# Mutational analysis of a nanobody designed against a bacterial response regulatory domain

The target was a bacterial response regulatory domain-containing protein.

Target sequence: MARILVIDDDIQICEMLSQMLQKEGFEVAYAENGIKAGRIYRAIFVDLVITDIIMPDKEGLETIVELRRDFPDIKIIAISGGGRVGPEPYLKMAKSMGAMFTFVKPIDRGELVDAIHKALGSEKK

Starting nanobody, numbered sequentially along the chain: DVQLQASGGGSVQAGGSLRLSCVASQNVFANALVGWYRQVPGSQRERVALIYGDITAYAGSVEGRFTISRDNAKNSIYLQMNNLKPEDSAVYYCRAHSDGDYWGQGTQVTVSS

Backbone model:
């Protein structure tokens, strides 16, 4: 059973993603910032991280930098809301930093689940 | 051990231009998330402009008016600020984030109406 860590300072987003992914058979943990995410990743081995890159109190791109620095093999999917500025440049940066897939909210469940399987190297047909 | 020195701030009338510079004591701007942030007293620091590799991103409030650039040979980054507005008044900080997280000491920009 794959374990996914969701990083978002909005607890409602964390709960929504957790419920969605648990219904798909994943174990889900969440962290409100990159520091807590790093502690969890070291403590319980997660297979993949899903992180929001536009967070008001914590810079999500900076979280990717920190995770990649500290955990070079970490698998990352980046998500972004369509705030006042279009999210494309931020998602493009996340991809350049090593995010394997990027999404704009609202997230399509099927597309996210497919991306998770591709990132884990598990292709169910 | 790594020091970033921001400069180029000053006072200017609305509609004017300024160019900020940030010089690093070591080569820390290559392969880093690099940017400019600003802070008005009593508020949280806000992201203004970022560069990573050849990709740039800007806050909506400055897009089209500000341009970030990087000169790796001079260990420097710049922020060209055009068509300045009073709401752009703040202390501007440069940052390099890679294997470490380094901040400049800030440079004051004041835009009068």
């Amino acid at each position: 059973m794959a374990r996914i860590l969701v990083i978002d300072d909005d607890i409602q987003i964390c709960e929504m993603l957790s419920q969605m992914l648990q219904k798909e058979g994943f174990e889900v943990a969440y962290a409100e910032n990159g520091i807590k995410a790093g502690r969890i990743y070291r403590a319980i081995f997660v297979d993949l991280v899903i992180t929001d890159i536009i967070m008001p109190d914590k810079e999500g791109l900076e979280t990717i930098v920190e995770l990649r620095r500290d955990f070079p093999d970490i698998k990352i999917i980046a998500i972004s809301g369509g705030g006042r500025v279009g999210p494309e440049p931020y998602l493009k940066m996340a991809k350049s930093m090593g995010a394997m897939f990027t999404f704009v909210k609202p997230i399509d469940r099927g597309e996210l689940v497919d991306a998770i399987h591709k990132a884990l190297g598990s292709e169910k047909k | 051990d790594v020091q970033l020195q921001a400069s180029g701030g000053g006072s200017v009338q609305a509609g004017g231009s300024l160019r900020l510079s940030c010089v690093a004591s070591q080569n820390v701007f290559a392969n880093a998330l690099v940017g400019w942030y600003r802070q008005v007293p009593g508020s949280q620091r806000e992201r203004v402009a970022l560069i990573y590799g050849d990709i740039t991103a800007y806050a909506g409030s400055v897009e089209g008016r500000f341009t970030i650039s990087r000169d790796n040979a001079k260990n420097s980054i710049y922020l060209q600020m055009n068509n300045l507005k009073p709401e752009d008044s703040a202390v501007y900080y440069c940052r390099a984030h890679s294997d470490g997280d380094y901040w400049g000491q800030g440079t004051q920009v004041t835009v009068s109406s």

Nothing was measured in the laboratory: every structure was computed, and each effect was judged from the predicted interface.

## Step 1: Asp99 to Gln

Mutating Asp99 to Gln in the nanobody's CDR3 loop left predicted affinity about the same. Aspartate had only grazed target Arg69, whereas glutamine lay against it and formed a backbone hydrogen bond. Elsewhere, binder Leu33 lost contact with target Met97. The starting design remained the running best.

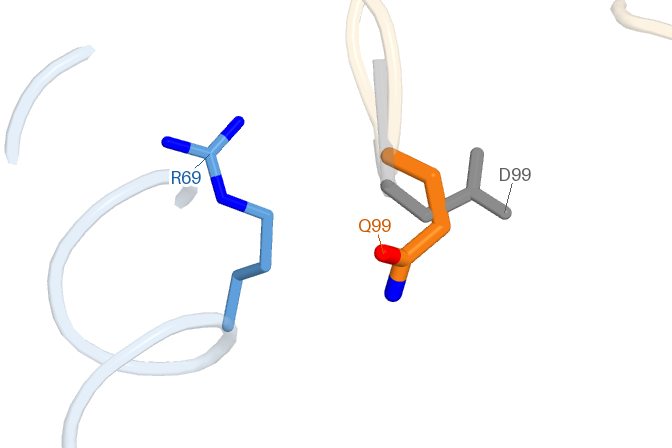
Asp99 to Gln beside target Arg69, with the old side chain in gray, the new one in orange and the target residue in blue. In every panel, a dashed line is a polar contact in that particular model; some don't hold up in repeat predictions, and the text doesn't count them.

## Step 2: Asn31 to Arg, Tyr52 to Gly, Ala57 to Glu and His97 to Phe

With these four mutations, the design greatly underperformed in silico and could not be placed reliably on the target. Binder Asn31 had made no stable contact, but Tyr52 had covered target Met93, Ser96 and Met97, Ala57 had met target Tyr90, and His97 had engaged target Glu62, Val65 and Glu66. No single mutation could be blamed, and the set was discarded.

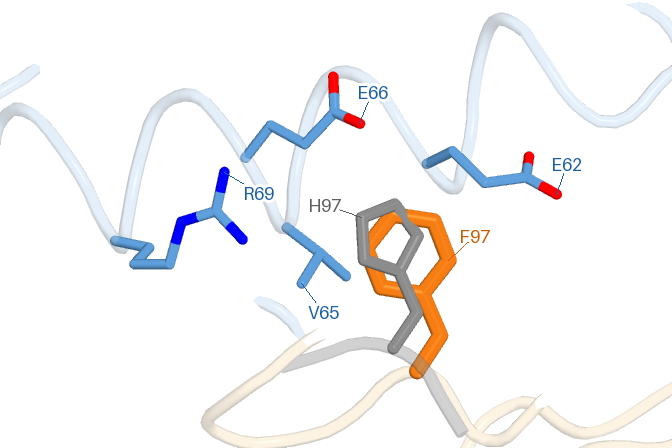
His97 to Phe with target Glu62, Val65, Glu66 and Arg69.

## Step 3: Ile55 to Thr

Predicted affinity was higher after Ile55 to Thr in CDR2. Both side chains rested against target Lys92 and Met93. Binder Leu50 gained contact with target Tyr90, and at target Glu62, binder Arg95 added close packing while binder Tyr37 lost its hydrogen bond. A smaller, more polar residue may have better suited a spot next to a charged lysine. This variant became the running best.

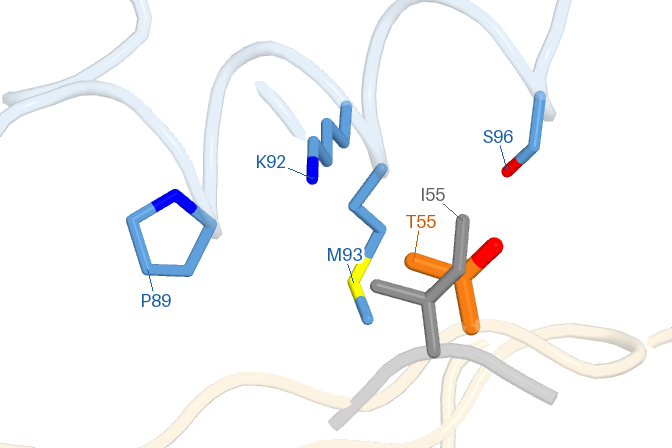
Ile55 to Thr among target Pro89, Lys92, Met93 and Ser96.

## Step 4: Ala32 to Gly, Val34 to Met, Gly53 to Lys and Gly100 to His

The predicted effect of this combination was negative. None of the original residues had touched the target consistently, and of the replacements only Lys53 brushed it, at Ser96. Binder Tyr37 and the backbone of Tyr58 gained hydrogen bonds to target Glu62 and Tyr90, respectively, while binder Arg95 lost its packing against Glu62. These mixed shifts did not clearly explain the decline, and the mutations were dropped.

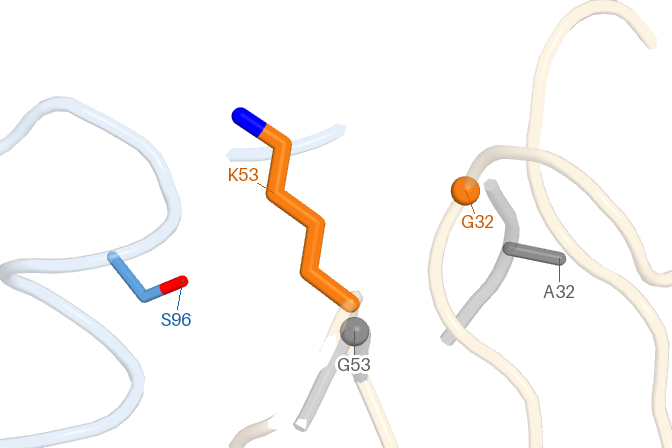
Gly53 to Lys and Ala32 to Gly, shown with target Ser96.

## Step 5: Ile51 to Val and Thr56 to Ile

The modelled interface deteriorated when Ile51 to Val was paired with Thr56 to Ile. Both CDR2 positions only skimmed target Met93 before and after, and binder Arg47 gained contact with target Leu61, so the contacts offered no reason for the loss. Neither mutation was kept.

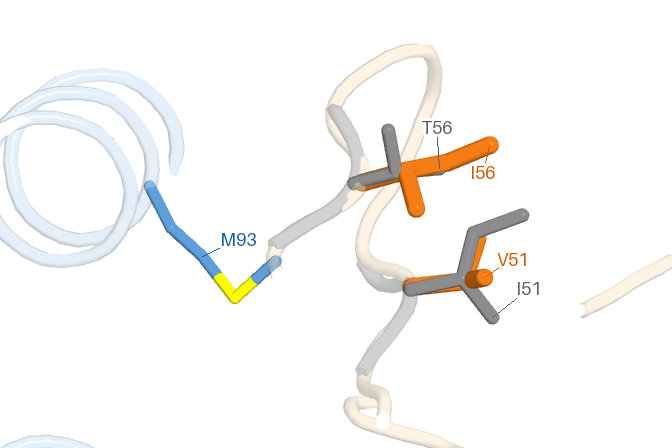
Thr56 to Ile and Ile51 to Val near target Met93.

## Step 6: Arg95 to Gly

Arg95 to Gly in CDR3 made predicted affinity much lower. Arginine had lain against target Glu62 and formed a salt bridge with it, whereas glycine made no lasting contact. Binder His97 also lost its hydrogen bond to target Glu66. Although binder Tyr37 regained a hydrogen bond to Glu62, a neutral donor apparently could not replace the charged partner. Arg95 was retained.

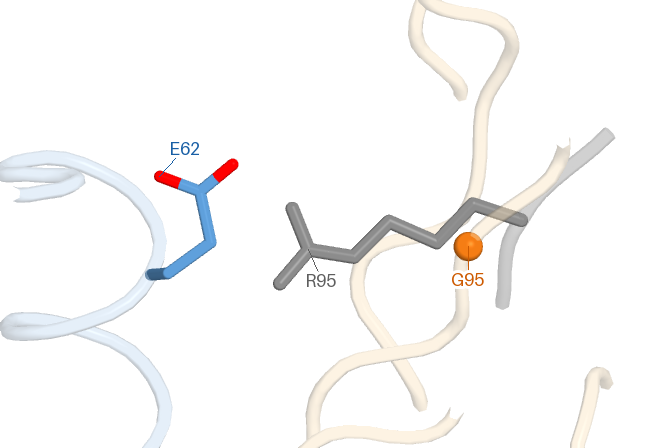
Arg95 to Gly opposite target Glu62.

## Step 7: Ala57 to Pro and Ser98 to Lys

Together, Ala57 to Pro and Ser98 to Lys had a strongly negative predicted effect, leaving no dependable binding geometry. In the running best, Ala57 touched target Tyr90 and Ser98 made a backbone hydrogen bond to target Arg69. Proline may have distorted the backbone, or lysine may have been repelled by the arginine, but the two were not separated. Both were rejected.

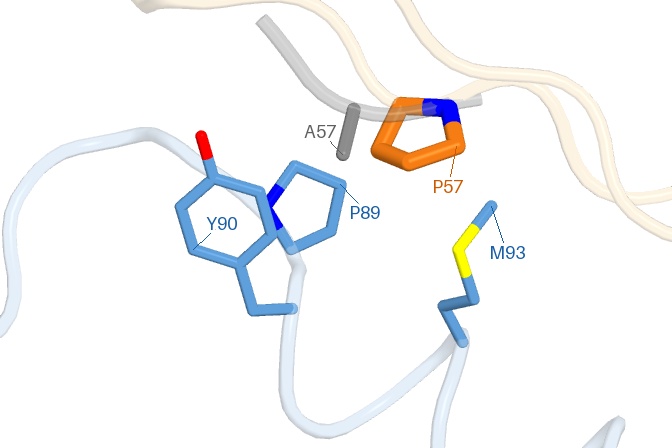
Ala57 to Pro with target Pro89, Tyr90 and Met93.

## Step 8: Leu33 to Phe, Ala57 to Ser, Arg95 to Pro and His97 to Ala

This variant underperformed the running best by a wide margin in silico, and its position on the target was uncertain. It altered the binder residues facing target Leu61, Glu62, Val65, Glu66, Tyr90 and Met97 all at once. Step 6 made the loss of Arg95 a plausible contributor, without clearing the other mutations. None was carried forward.

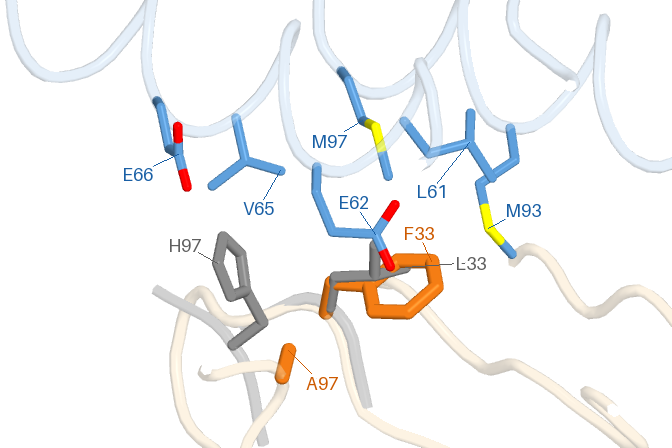
Leu33 to Phe and His97 to Ala, laid onto the earlier design's pose, with target Leu61, Glu62, Val65, Glu66 and Met97.

## Step 9: Leu33 to Val

Predicted affinity fell sharply with Leu33 to Val in CDR1. Leucine had reached target Leu61, Glu62 and Met97, whereas the valine variant yielded no trustworthy complex. Valine is also hydrophobic, but it is shorter and branches closer to the backbone, which suggested that this largely nonpolar patch required leucine's reach and shape. Leu33 stayed.

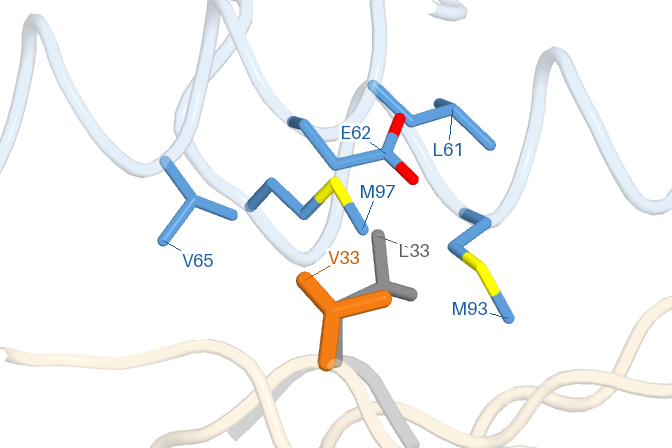
Leu33 to Val facing target Leu61, Glu62, Val65, Met93 and Met97.

## Step 10: Asp99 to Gly

The predicted effect of Asp99 to Gly was neutral. Both residues made only marginal contact with target Arg69, so the aspartate's negative charge seemed to contribute little despite the nearby positive one. The running best was unchanged.

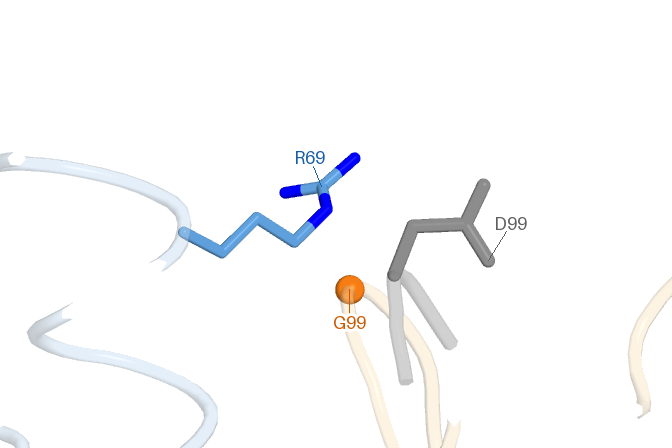
Asp99 to Gly next to target Arg69.

## Step 11: Leu50 to Phe

After Leu50 to Phe in CDR2, the modelled interface deteriorated severely. Leucine had sat against target Tyr90 and Met93, but with phenylalanine no reliable arrangement emerged. The rigid ring was probably too bulky for the available space, and the mutation was discarded.

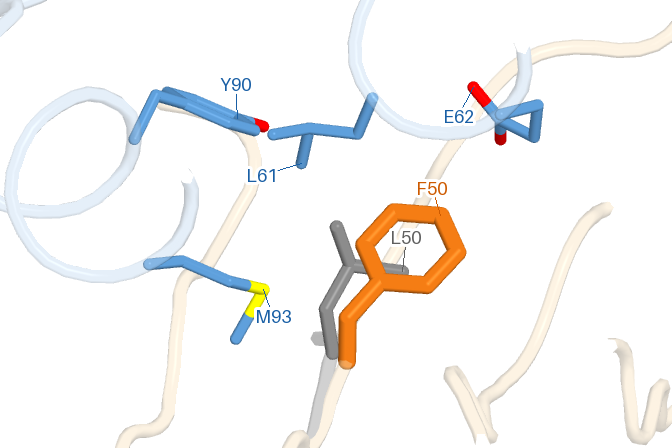
Leu50 to Phe among target Leu61, Glu62, Tyr90 and Met93.

## Step 12: His97 to Leu

His97 to Leu in CDR3 underperformed in silico. Leucine contacted target Glu62, Val65 and Glu66 but lacked histidine's hydrogen bond to Glu66. Binder Tyr37, Tyr58 and Asp99 gained hydrogen bonds, while binder Leu50 and Arg95 lost packing against target Tyr90 and Glu62, respectively. The cost could have come from losing either histidine's hydrogen bond or its flat ring. Leucine was not adopted.

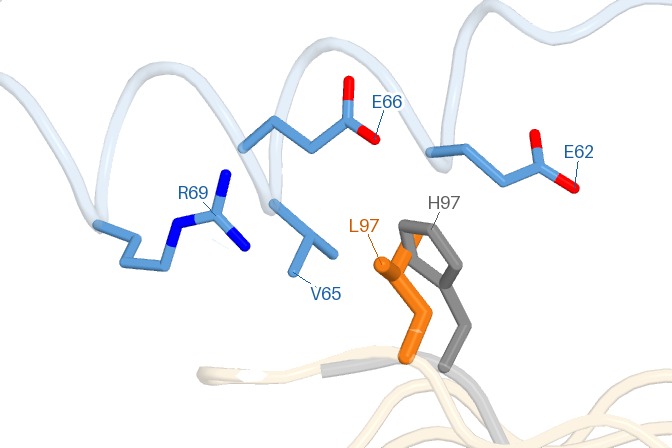
His97 to Leu with target Glu62, Val65, Glu66 and Arg69.

## Step 13: His97 to Phe and Asp99 to Gln

The modelled interface improved with His97 to Phe and Asp99 to Gln. Phenylalanine lay across target Glu62, Val65 and Glu66 without the former hydrogen bond, and glutamine made fuller contact with target Arg69 than aspartate had.

Asp99 to Gln alone had been neutral in the starting design, which pointed toward Phe97 or the pairing, although phenylalanine was never tested alone. Taken with step 12, this suggested that a ring covering the valine and the glutamates' nonpolar stems mattered more than the hydrogen bond. Both mutations entered the running best.

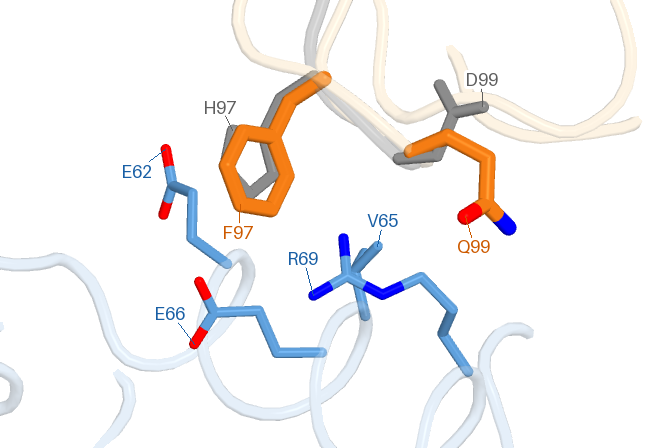
His97 to Phe and Asp99 to Gln alongside target Glu62, Val65, Glu66 and Arg69.

## Step 14: Tyr52 to His and Ala57 to Val

Combining Tyr52 to His with Ala57 to Val made little difference to predicted affinity. Histidine preserved the contacts with target Met93 and Met97 and added hydrogen bonding to Ser96. Valine kept target Pro89 and Tyr90 and also reached Met93. However, binder Arg47 and Leu50 lost contact with Tyr90, perhaps offsetting those gains. The pair was not kept.

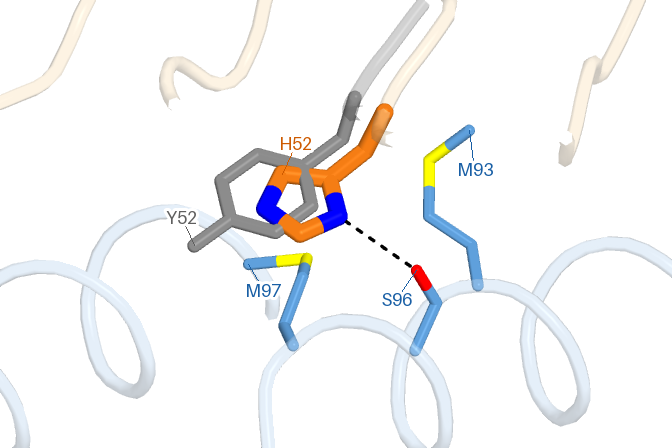
Tyr52 to His beside target Met93, Ser96 and Met97.

## Step 15: Leu50 to Ile

Leu50 to Ile performed on a par with the running best in silico. Isoleucine met target Tyr90 and Met93 as leucine had, suggesting that the site tolerated different branching at the same size more readily than an aromatic ring. The running best stayed as it was.

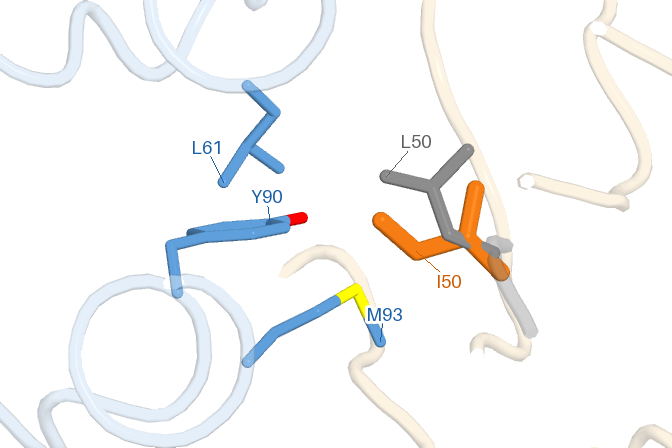
Leu50 to Ile with target Leu61, Tyr90 and Met93.

## Step 16: Leu33 to Tyr, Ile51 to Phe, Thr56 to Val and Phe97 to Gln

Predicted affinity was far lower for this set, and the complex could not be modelled with confidence. Binder Ile51 and Thr56 had been peripheral, but Leu33 and Phe97 had together covered target Leu61, Glu62, Val65, Glu66 and Met97. Added bulk at position 33 and polarity at 97 may have disrupted that packing, though neither was isolated. The variant was set aside.

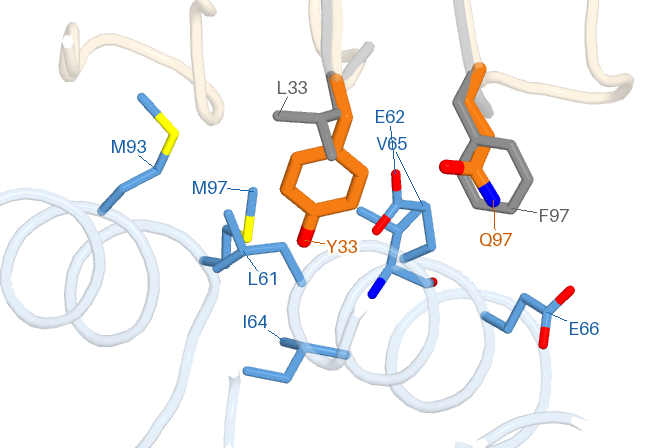
Leu33 to Tyr and Phe97 to Gln, superposed on the earlier design's pose, with target Leu61, Glu62, Val65, Glu66 and Met97.

## Step 17: Ala59 to Val

No appreciable predicted effect followed from Ala59 to Val. This CDR2 position exchanged a faint contact with target Tyr90 for packing against target Arg84. The new contact brought no evident advantage, and alanine remained.

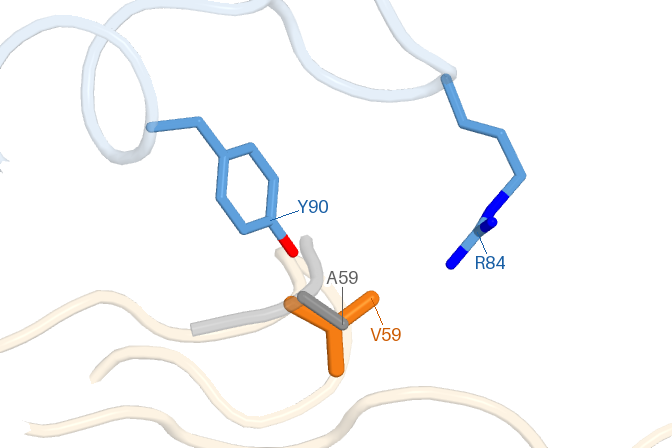
Ala59 to Val near target Arg84 and Tyr90.

## Step 18: Leu50 to Ser, Thr56 to Gly, Arg95 to Leu and Ser98 to Val

These mutations caused a large deterioration of the modelled interface, with no credible placement of the nanobody. They removed both the leucine that met target Tyr90 and Met93 and the arginine that paired with target Glu62. The result agreed with the earlier losses of Arg95 but could not be assigned to that change alone. All four were dropped.

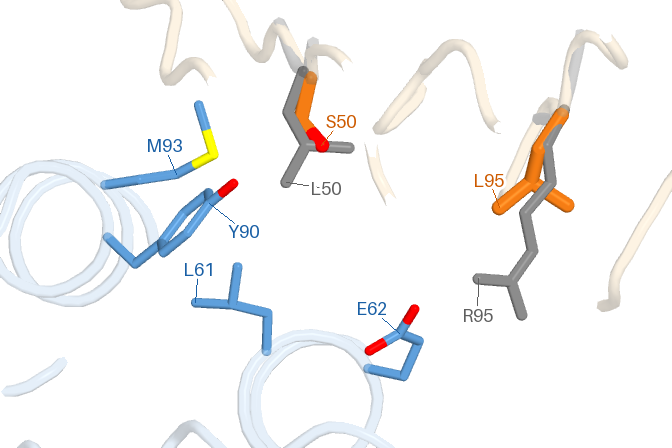
Leu50 to Ser and Arg95 to Leu, overlaid on the earlier design's pose, with target Leu61, Glu62, Tyr90 and Met93.

## Step 19: Ala30 to Glu, Val34 to Ala, Leu50 to Ile and Ser98 to Gly

This combination outperformed the running best in silico. Binder positions 30 and 34 had no persistent target contact before or after. Ile50 kept target Met93 but lost Tyr90, and Gly98 preserved the backbone hydrogen bond to target Arg69. The contacts did not explain the gain. Since Leu50 to Ile alone had been neutral, the other mutations or their combination with it may have acted through loop conformation. All four were carried forward.

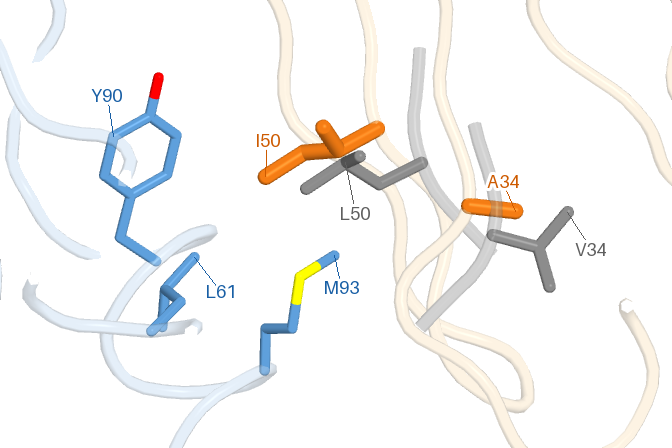
Leu50 to Ile and Val34 to Ala, shown with target Leu61, Tyr90 and Met93.

## The final design

The best design overall came from step 19. It carried Ala30 to Glu, Val34 to Ala, Leu50 to Ile, Ile55 to Thr, His97 to Phe, Ser98 to Gly and Asp99 to Gln. It far outperformed the starting nanobody in silico, although its interface was predicted with only moderate confidence.

Final sequence: DVQLQASGGGSVQAGGSLRLSCVASQNVFENALAGWYRQVPGSQRERVAIIYGDTTAYAGSVEGRFTISRDNAKNSIYLQMNNLKPEDSAVYYCRAFGQGDYWGQGTQVTVSS

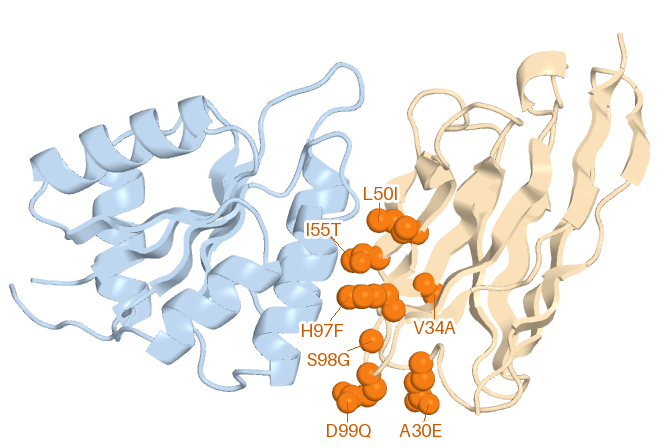
The final complex, with the target in pale blue, the binder in pale orange and side chains that differ from the start as orange spheres.

## What the predictions favored against this target

Along the target helix bearing Glu62, Val65, Glu66 and Arg69, the predictions favored positive charge beside well-fitted hydrophobic side chains. Binder Arg95 and framework Arg47 both formed salt bridges with Glu62. Every variant lacking Arg95 fared far worse, while Arg47 was never varied. Leucine was preferred at binder position 33, where it spanned this helix and target Met97. An aromatic ring appeared to suit position 97, with phenylalanine accompanied by Gln99 doing best. Position 98 bonded to Arg69 through the backbone, as either serine or glycine.

On the target helix running through Pro89 to Met97, the predictions favored mostly compact binder side chains: leucine or isoleucine at 50, threonine over isoleucine at 55, and alanine at 57. Tyr52 supplied a ring over the target methionines, and histidine there was tolerated together with Val57.

The changes to avoid were removing Arg95, shortening Leu33, and placing phenylalanine at 50 or leucine at 97. Aromatic residues at 33 and proline at 57 were also suspect, though seen only in combinations. Extra hydrogen bonds were a poor guide, since several variants gained them without any rise in predicted affinity.